A nanobody against the acidic face of a CBS domain protein

An aspartate sat at the heart of the site, offering a binder both its charged side chain and its backbone for hydrogen bonding. It belonged to a CBS domain-containing protein from Candidatus Desantisbacteria, and the binder was a nanobody. Every structure and every verdict on binding here came from computation, with no experimental measurement behind it.

Target sequence: MGGVISVHLDDLVRIVAQTLNQNRIHAVSVVTKDGAVVGVISEIDVIGAIDEDIDTLKAEDIMCSSCIRTITPQSPLIEAAKMMREIKCHRLLIMGEDAKDDVAVGVLSASDIVAEMAKNN

Starting nanobody: DVQLVESGGGLVHPGGSLRLSCAASGRGFIPGLMGWFRQAPGKDREFVAAIYMVSGRTYYADSVQGRFTISRDNDKNSVYLQMNSLKPEDTAVYYCAASPIGLRPRSEETYDYWGRGTQVTVSS

The predicted pose of the binder on its target:
């Protein structure tokens, strides 16, 4: 599946958890009603709410706002690594370049970078 | 290299008003939650107010509800605390705090970044 599945800013955390589980994915983007990407939620963020009422908490409560710094599929690996280090995010959105389809097409994790570094040895 | 810079503290008489400001800066930092805490001499630091930067949802400590108003300016990554009807018990060092993630907005542990604080003194 291309693209990152999204949840809305005001979706309950239960909905976020269900979305991750049902789609067998590890992260979602968070969007406003206007379609703007405003954050990322990963499985770790949902686990962070284990002691909370996930029928009252919203996606905004657990999302990472800084993790919306994005790269393209053409971005150099070193650029992505520097960005993760600078903003202290373990994940970055990969944005599509299609004019009609300006949506996140994937998520690059710190693990992805480490795995790629391991291959070049 | 995230920095929070507070301003607006000072000395006022009871019943007076002050407006605190805090600007967050740092390469790549986009705060999701910003808030204010305060610490009186010899007391634990306590929550005052918080705001979610995208939605504008706000939270207040019971002791300041109705007297203090938190607001934000996303273009400047800044928050403001309008403090009205000030009382001597509001005397404290006020700290700005920020986090990219907003779980448990009343808890100190939620906030990754803290300012140096600004003194507010309410005295007759």
């Amino acid at each position: 599946m291309g693209g990152v599945i999204s949840v809305h800013l005001d979706d309950l955390v239960r909905i976020v958890a269900q979305t991750l589980n049902q789609n067998r994915i590890h992260a979602v983007s968070v969007v406003t009603k206007d379609g703007a990407v405003v954050g990322v939620i990963s499985e770790i963020d949902v686990i962070g709410a284990i002691d909370e009422d996930i029928d009252t908490l919203k996606a905004e409560d657990i999302m990472c706002s800084s993790c919306i710094r994005t790269i393209t599929p053409q971005s150099p690996l070193i650029e992505a690594a520097k960005m993760m280090r600078e903003i202290k995010c373990h994940r970055l959105l990969i944005m599509g370049e299609d004019a009609k389809d300006d949506v996140a097409v994937g998520v690059l994790s710190a693990s992805d970078i480490v795995a790629e570094m391991a291959k070049n040895n | 290299d995230v920095q929070l810079v507070e301003s607006g503290g000072g000395l006022v008489h009871p019943g007076g008003s002050l407006r605190l400001s805090c600007a967050a800066s740092g390469r790549g930092f986009i705060p999701g939650l910003m808030g204010w805490f305060r610490q009186a001499p010899g007391k634990d630091r306590e929550f005052v107010a918080a705001i979610y930067m995208v939605s504008g949802r706000t939270y207040y400590a019971d002791s300041v509800q109705g007297r203090f108003t938190i607001s934000r300016d996303n273009d400047k990554n800044s928050v403001y605390l309008q403090m009205n009807s000030l009382k001597p018990e509001d005397t404290a060092v006020y700290y700005c705090a920020a986090s990219p993630i907003g779980l448990r907005p009343r808890s100190e542990e939620t906030y990754d970044y803290w300012g140096r604080g600004t003194q507010v003194t309410v005295s007759s």

Residues were numbered sequentially along each chain, without an antibody numbering scheme. The aspartate was the target's D61, in a helix beside E60. The nanobody's CDR2 met this pair with Y52, S55 and R57. CDR3 ran along the target's backbone at D61 and S65 and reached E52, while CDR1 lay near S66 and E86. Each mutant was made from the best design so far, called the baseline, and compared with it.

The mutant L103R+R104G, in CDR3, was predicted to bind worse. In the baseline, L103 had rested against the target's A49, E52 and L57 and shared a backbone hydrogen bond with D61, while R104 had formed a salt bridge with E52. The swaps moved the positive charge back one position and removed the leucine's nonpolar surface. No reliable pose emerged, and the two effects could not be separated.

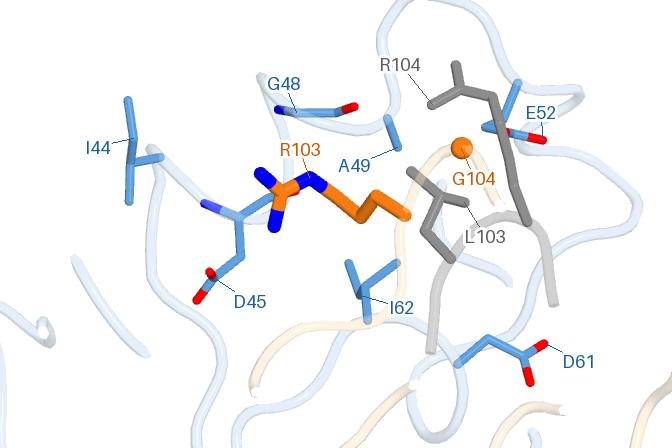
L103R+R104G near the target's A49, E52 and D61, with old side chains in gray, new ones in orange and target residues in blue. The close-ups each come from a single predicted structure, whose polar contacts are dashed; a bond that most other predictions lack is treated as absent in the text.

With Y52S+P100M, the modelled interface deteriorated sharply. The binder's Y52 had lain against the target's E60 and D61 and hydrogen-bonded to D61, and P100 in CDR3 had paired its backbone with that of S65. Serine kept a hydroxyl but had far less reach, and methionine released the constraint that proline puts on a loop. Either could have mattered, since the mutant could not be placed with confidence.

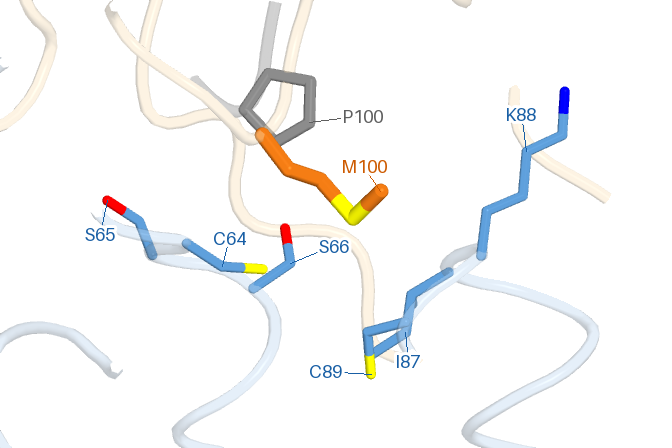
P100M beside the target's C64, S65, S66 and I87.

R104A alone was predicted to bind much worse. Alanine could neither reach along the target's E52 nor answer its charge, and the model found no dependable arrangement for the complex. This single swap suggested that the arginine was an anchor for CDR3.

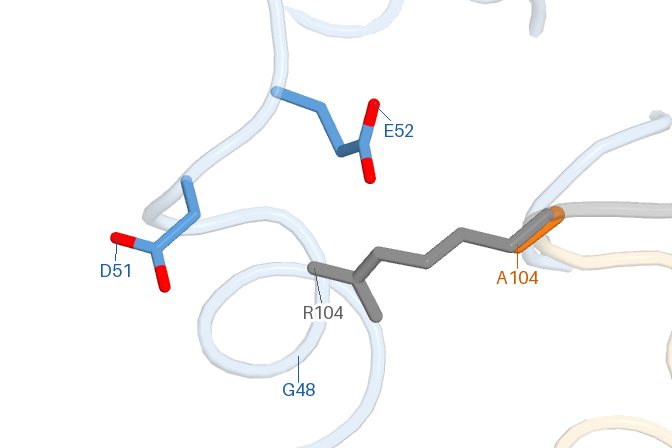
R104A, laid onto the baseline's pose, near the target's G48, D51 and E52.

The pair I30L+Y113A was inferior by the score. I30 in CDR1 had leaned on the target's S65 and I68, with a hydrogen bond from its backbone to S66, whereas Y113 in CDR3 had only grazed K88. The first swap moved a side-chain branch and the second removed a ring that may have supported the binder's own loop. Without a trustworthy pose, the cause remained open.

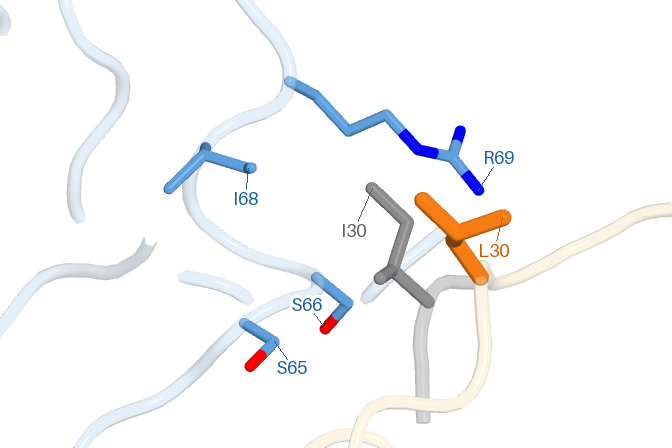
I30L among the target's S65, S66, I68 and R69.

G28F, in CDR1, improved the modelled interface. Glycine had made only glancing contact with the target's S66, R69 and I87. Phenylalanine settled against M83, E86 and I87, its backbone hydrogen-bonded to R69, and the nearby I30 gained contact with R69 too. The ring probably helped by covering nonpolar helix surface that glycine had left bare. This mutant became the baseline.

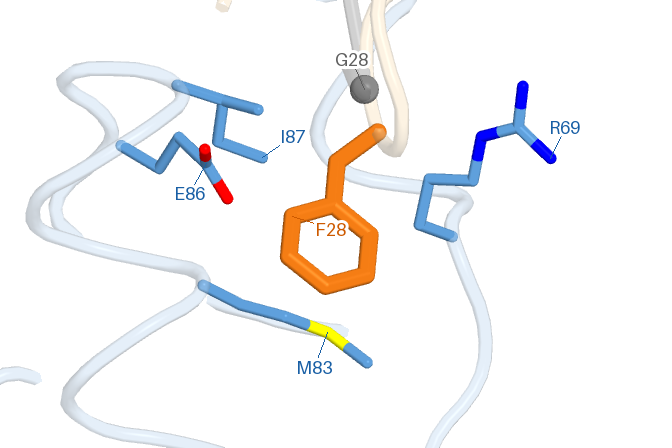
G28F with the target's R69, M83, E86 and I87.

On that background, R104F was far inferior by the score. Phenylalanine offered plenty of bulk but no charge to replace the salt bridge with the target's E52, and no convincing pose was found. Taken with the alanine mutant, it implied that this position needed arginine's polar, positive tip as well as its size.

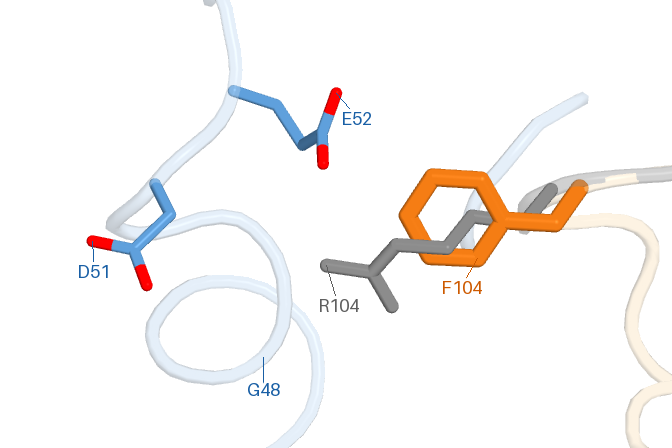
R104F near the target's G48, D51 and E52.

The CDR2 mutant V54L+R57E was predicted to bind much worse. V54 had sat against the target's V38 with its backbone bonded to E60, and R57 had formed salt bridges with both E60 and D61. A glutamate facing two carboxylates would be expected to repel them, which made it the likelier culprit. The longer leucine might also have crowded the site, however, and the pose was too uncertain to tell.

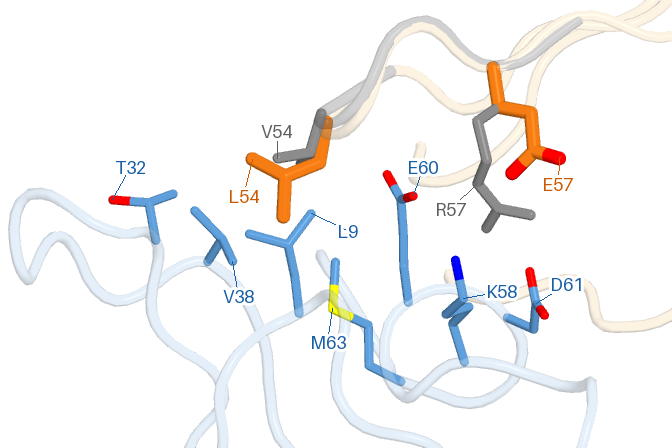
V54L+R57E, laid onto the baseline's pose, near the target's L9, V38, E60 and D61.

Y52R left the modelled interface about as good as before. Like tyrosine, arginine lay against the target's E60 and D61, and it replaced the hydrogen bond to D61 with a salt bridge. Meanwhile the binder's G102 lost its backbone hydrogen bond with D61, which may have offset any benefit from the charge. The baseline kept its tyrosine.

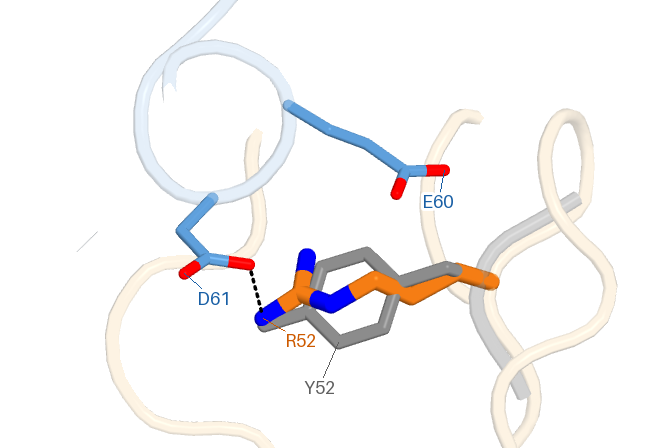
Y52R against the target's E60 and D61.

For L103S, the prediction was worse binding. Leucine had pressed against the target's E52 and L57 and bonded to D61 through the backbone, but serine only brushed all three. Even the backbone bond, which serine was chemically able to make, dropped out. The leucine side chain therefore seemed to hold this part of CDR3 in place as well as supplying nonpolar contact.

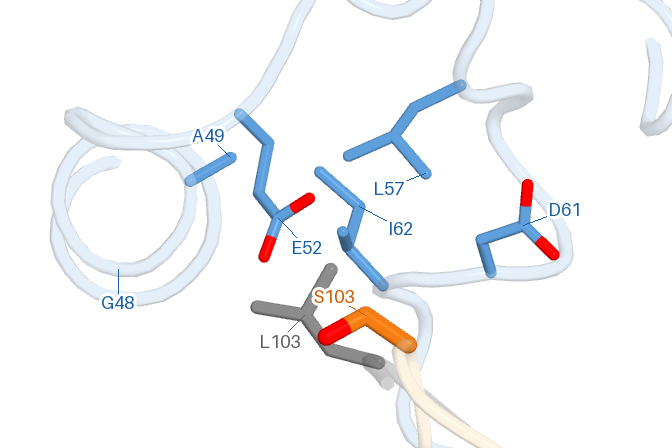
L103S near the target's A49, E52, L57 and D61.

P100Y was neither superior nor inferior by the score. Tyrosine gained contact with the target's S66 and I87 in place of proline's backbone bond with S65, and the binder's I30 came away from I68. The position evidently had room for a large ring, but gains and losses appeared to cancel, and the swap was not carried forward.

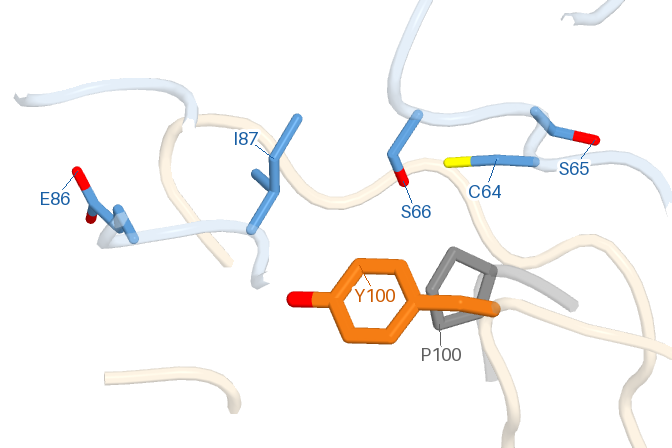
P100Y beside the target's S65, S66 and I87.

The swap Y52N made the modelled interface deteriorate. Asparagine could donate a hydrogen bond in principle, but it was probably too short to lie along the target's E60 and D61 as tyrosine had, and the mutant had no well-defined pose. Since arginine had been tolerated, the position seemed to call for a long side chain ending in a donor.

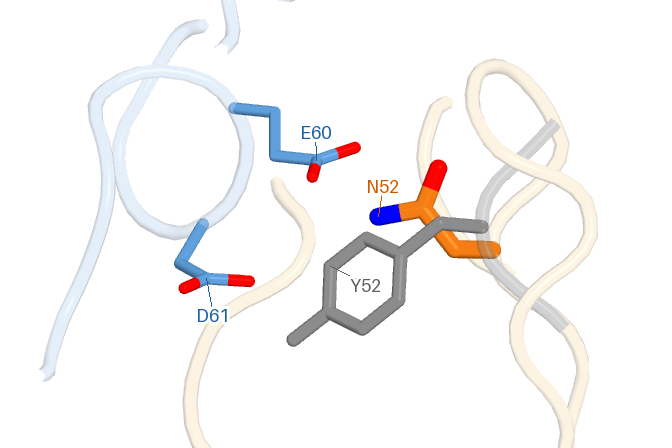
Y52N near the target's E60 and D61.

F28W was predicted to bind about as well as the baseline. Tryptophan kept the contacts with the target's M83 and E86 and extended to K82, but gave up I87 and the backbone bond to R69. Either aromatic ring apparently served to cover this helix, with no net return on the larger one. Phenylalanine stayed.

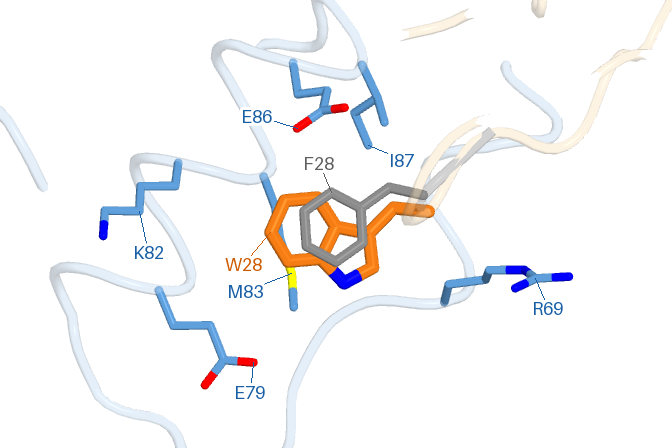
F28W with the target's R69, K82, M83, E86 and I87.

I30V also made little difference by the score. Valine preserved the backbone hydrogen bonds to the target's S66 and the contacts with S65 and R69, while resting on S66 instead of I68. Both residues branch close to the backbone, which may have kept that backbone similarly placed. Isoleucine was retained.

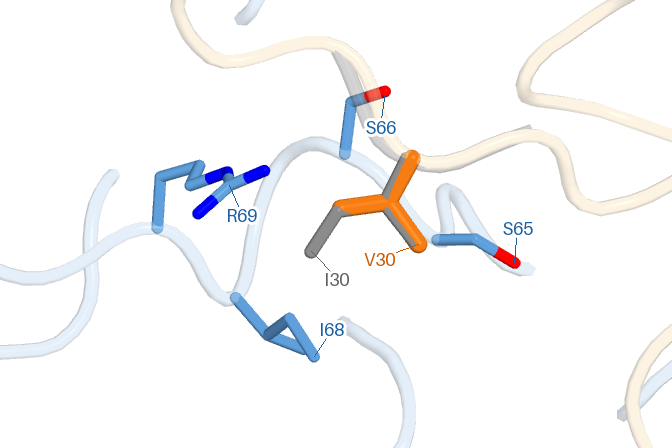
I30V among the target's S65, S66, I68 and R69.

The CDR3 mutant P100N+S107R was predicted to bind better. Where proline had made a backbone bond with the target's S65, asparagine lay against C64 and hydrogen-bonded to S66. In CDR1, the backbones of I30 and G32 gained bonds to S65, although I30 lost contact with I68 and R69. Position 107 had no lasting contact with the target as either serine or arginine. The new polar network was a plausible cause, but extra positive charge near an acidic surface could also have helped, so neither swap could take the credit alone. Both entered the baseline.

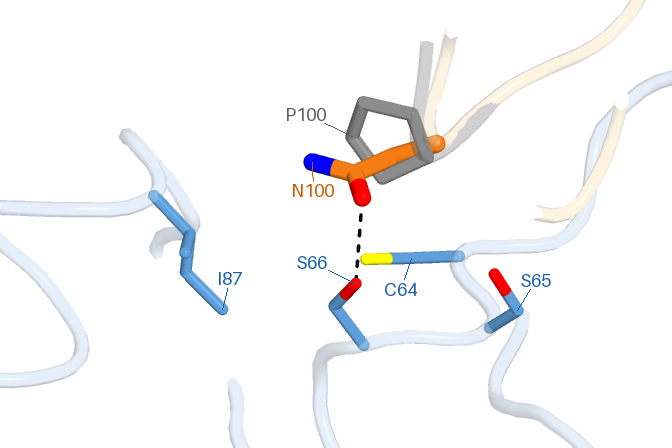
P100N beside the target's C64, S65, S66 and I87.

With V54G, the modelled interface deteriorated severely. Valine had fitted against the target's L9 and V38 while its backbone bonded to E60. Glycine removed that nonpolar contact and would have made CDR2 more flexible, and no credible pose remained. The small hydrophobic side chain appeared to be important for seating the loop.

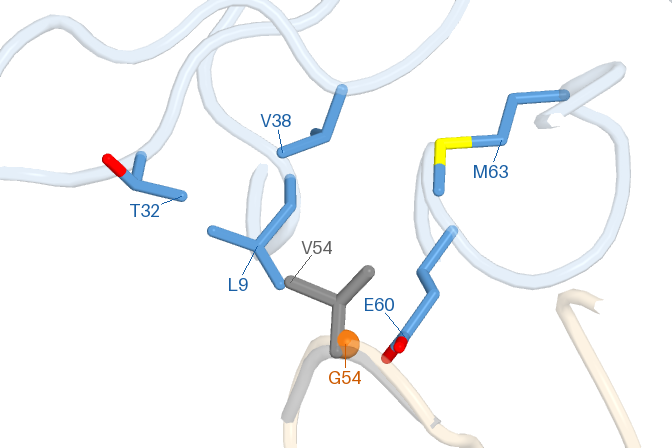
V54G, laid onto the baseline's pose, near the target's L9, V38 and E60.

I101R, in CDR3, was superior by the score. Isoleucine had touched the target's I62 and C64. Arginine kept the contact with C64 and reached on to form a salt bridge with D45, while the binder's N100 exchanged its hydrogen bond to S66 for simple packing. Pairing with a previously unused carboxylate probably outweighed the loss of I62. This mutant became the baseline.

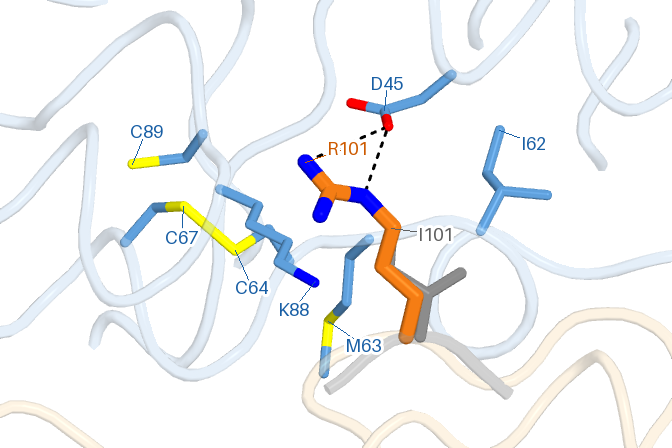
I101R with the target's D45, I62 and C64.

R101N+R104T was predicted to bind worse. N101 lay against the target's I62 and lacked the arginine's links to D45 and C64. T104 scarcely reached E52, where R104 had made a salt bridge as well as a hydrogen bond to the backbone of G48. The binder's N100 regained its hydrogen bond to S66, apparently too little to make up for two lost salt bridges. Their separate costs could not be assigned, and both arginines stayed.

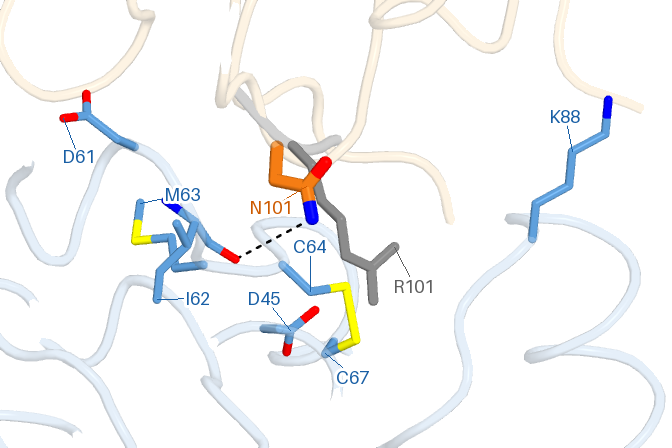
R101N near the target's D45, I62 and C64.

The best design overall thus carried G28F+P100N+I101R+S107R. It was predicted to bind far better than the starting nanobody, although its modelled interface was only moderately confident.

Final nanobody: DVQLVESGGGLVHPGGSLRLSCAASGRFFIPGLMGWFRQAPGKDREFVAAIYMVSGRTYYADSVQGRFTISRDNDKNSVYLQMNSLKPEDTAVYYCAASNRGLRPRREETYDYWGRGTQVTVSS

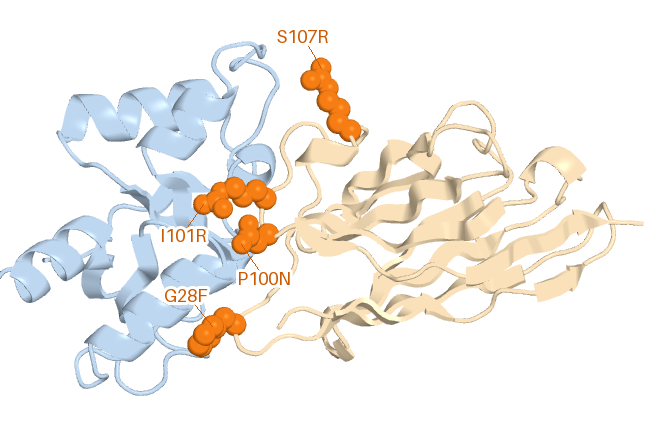
The whole final complex, with the target in pale blue, the binder in pale orange and the side chains that differ from the start as orange spheres.

For this target, the predictions favored positive side chains placed to reach particular carboxylates: arginine at binder position 104 for the target's E52, and at 101 for D45. R57 paired with E60 and D61, though it was never changed alone. Position 52 suited a long hydrogen-bond donor, either tyrosine or arginine, against the same acidic pair.

They also favored nonpolar support around those charges, with valine at 54 on the target's L9 and V38, leucine at 103 on A49 and L57, and an aromatic ring at 28 on M83 and E86. Isoleucine or valine served at 30, and asparagine at 100, accompanied by R107, suited the polar stretch around S65 and S66. The changes to avoid were removing the charge at 104, shrinking 52, 54 or 103, and probably placing an acidic side chain opposite E60 and D61.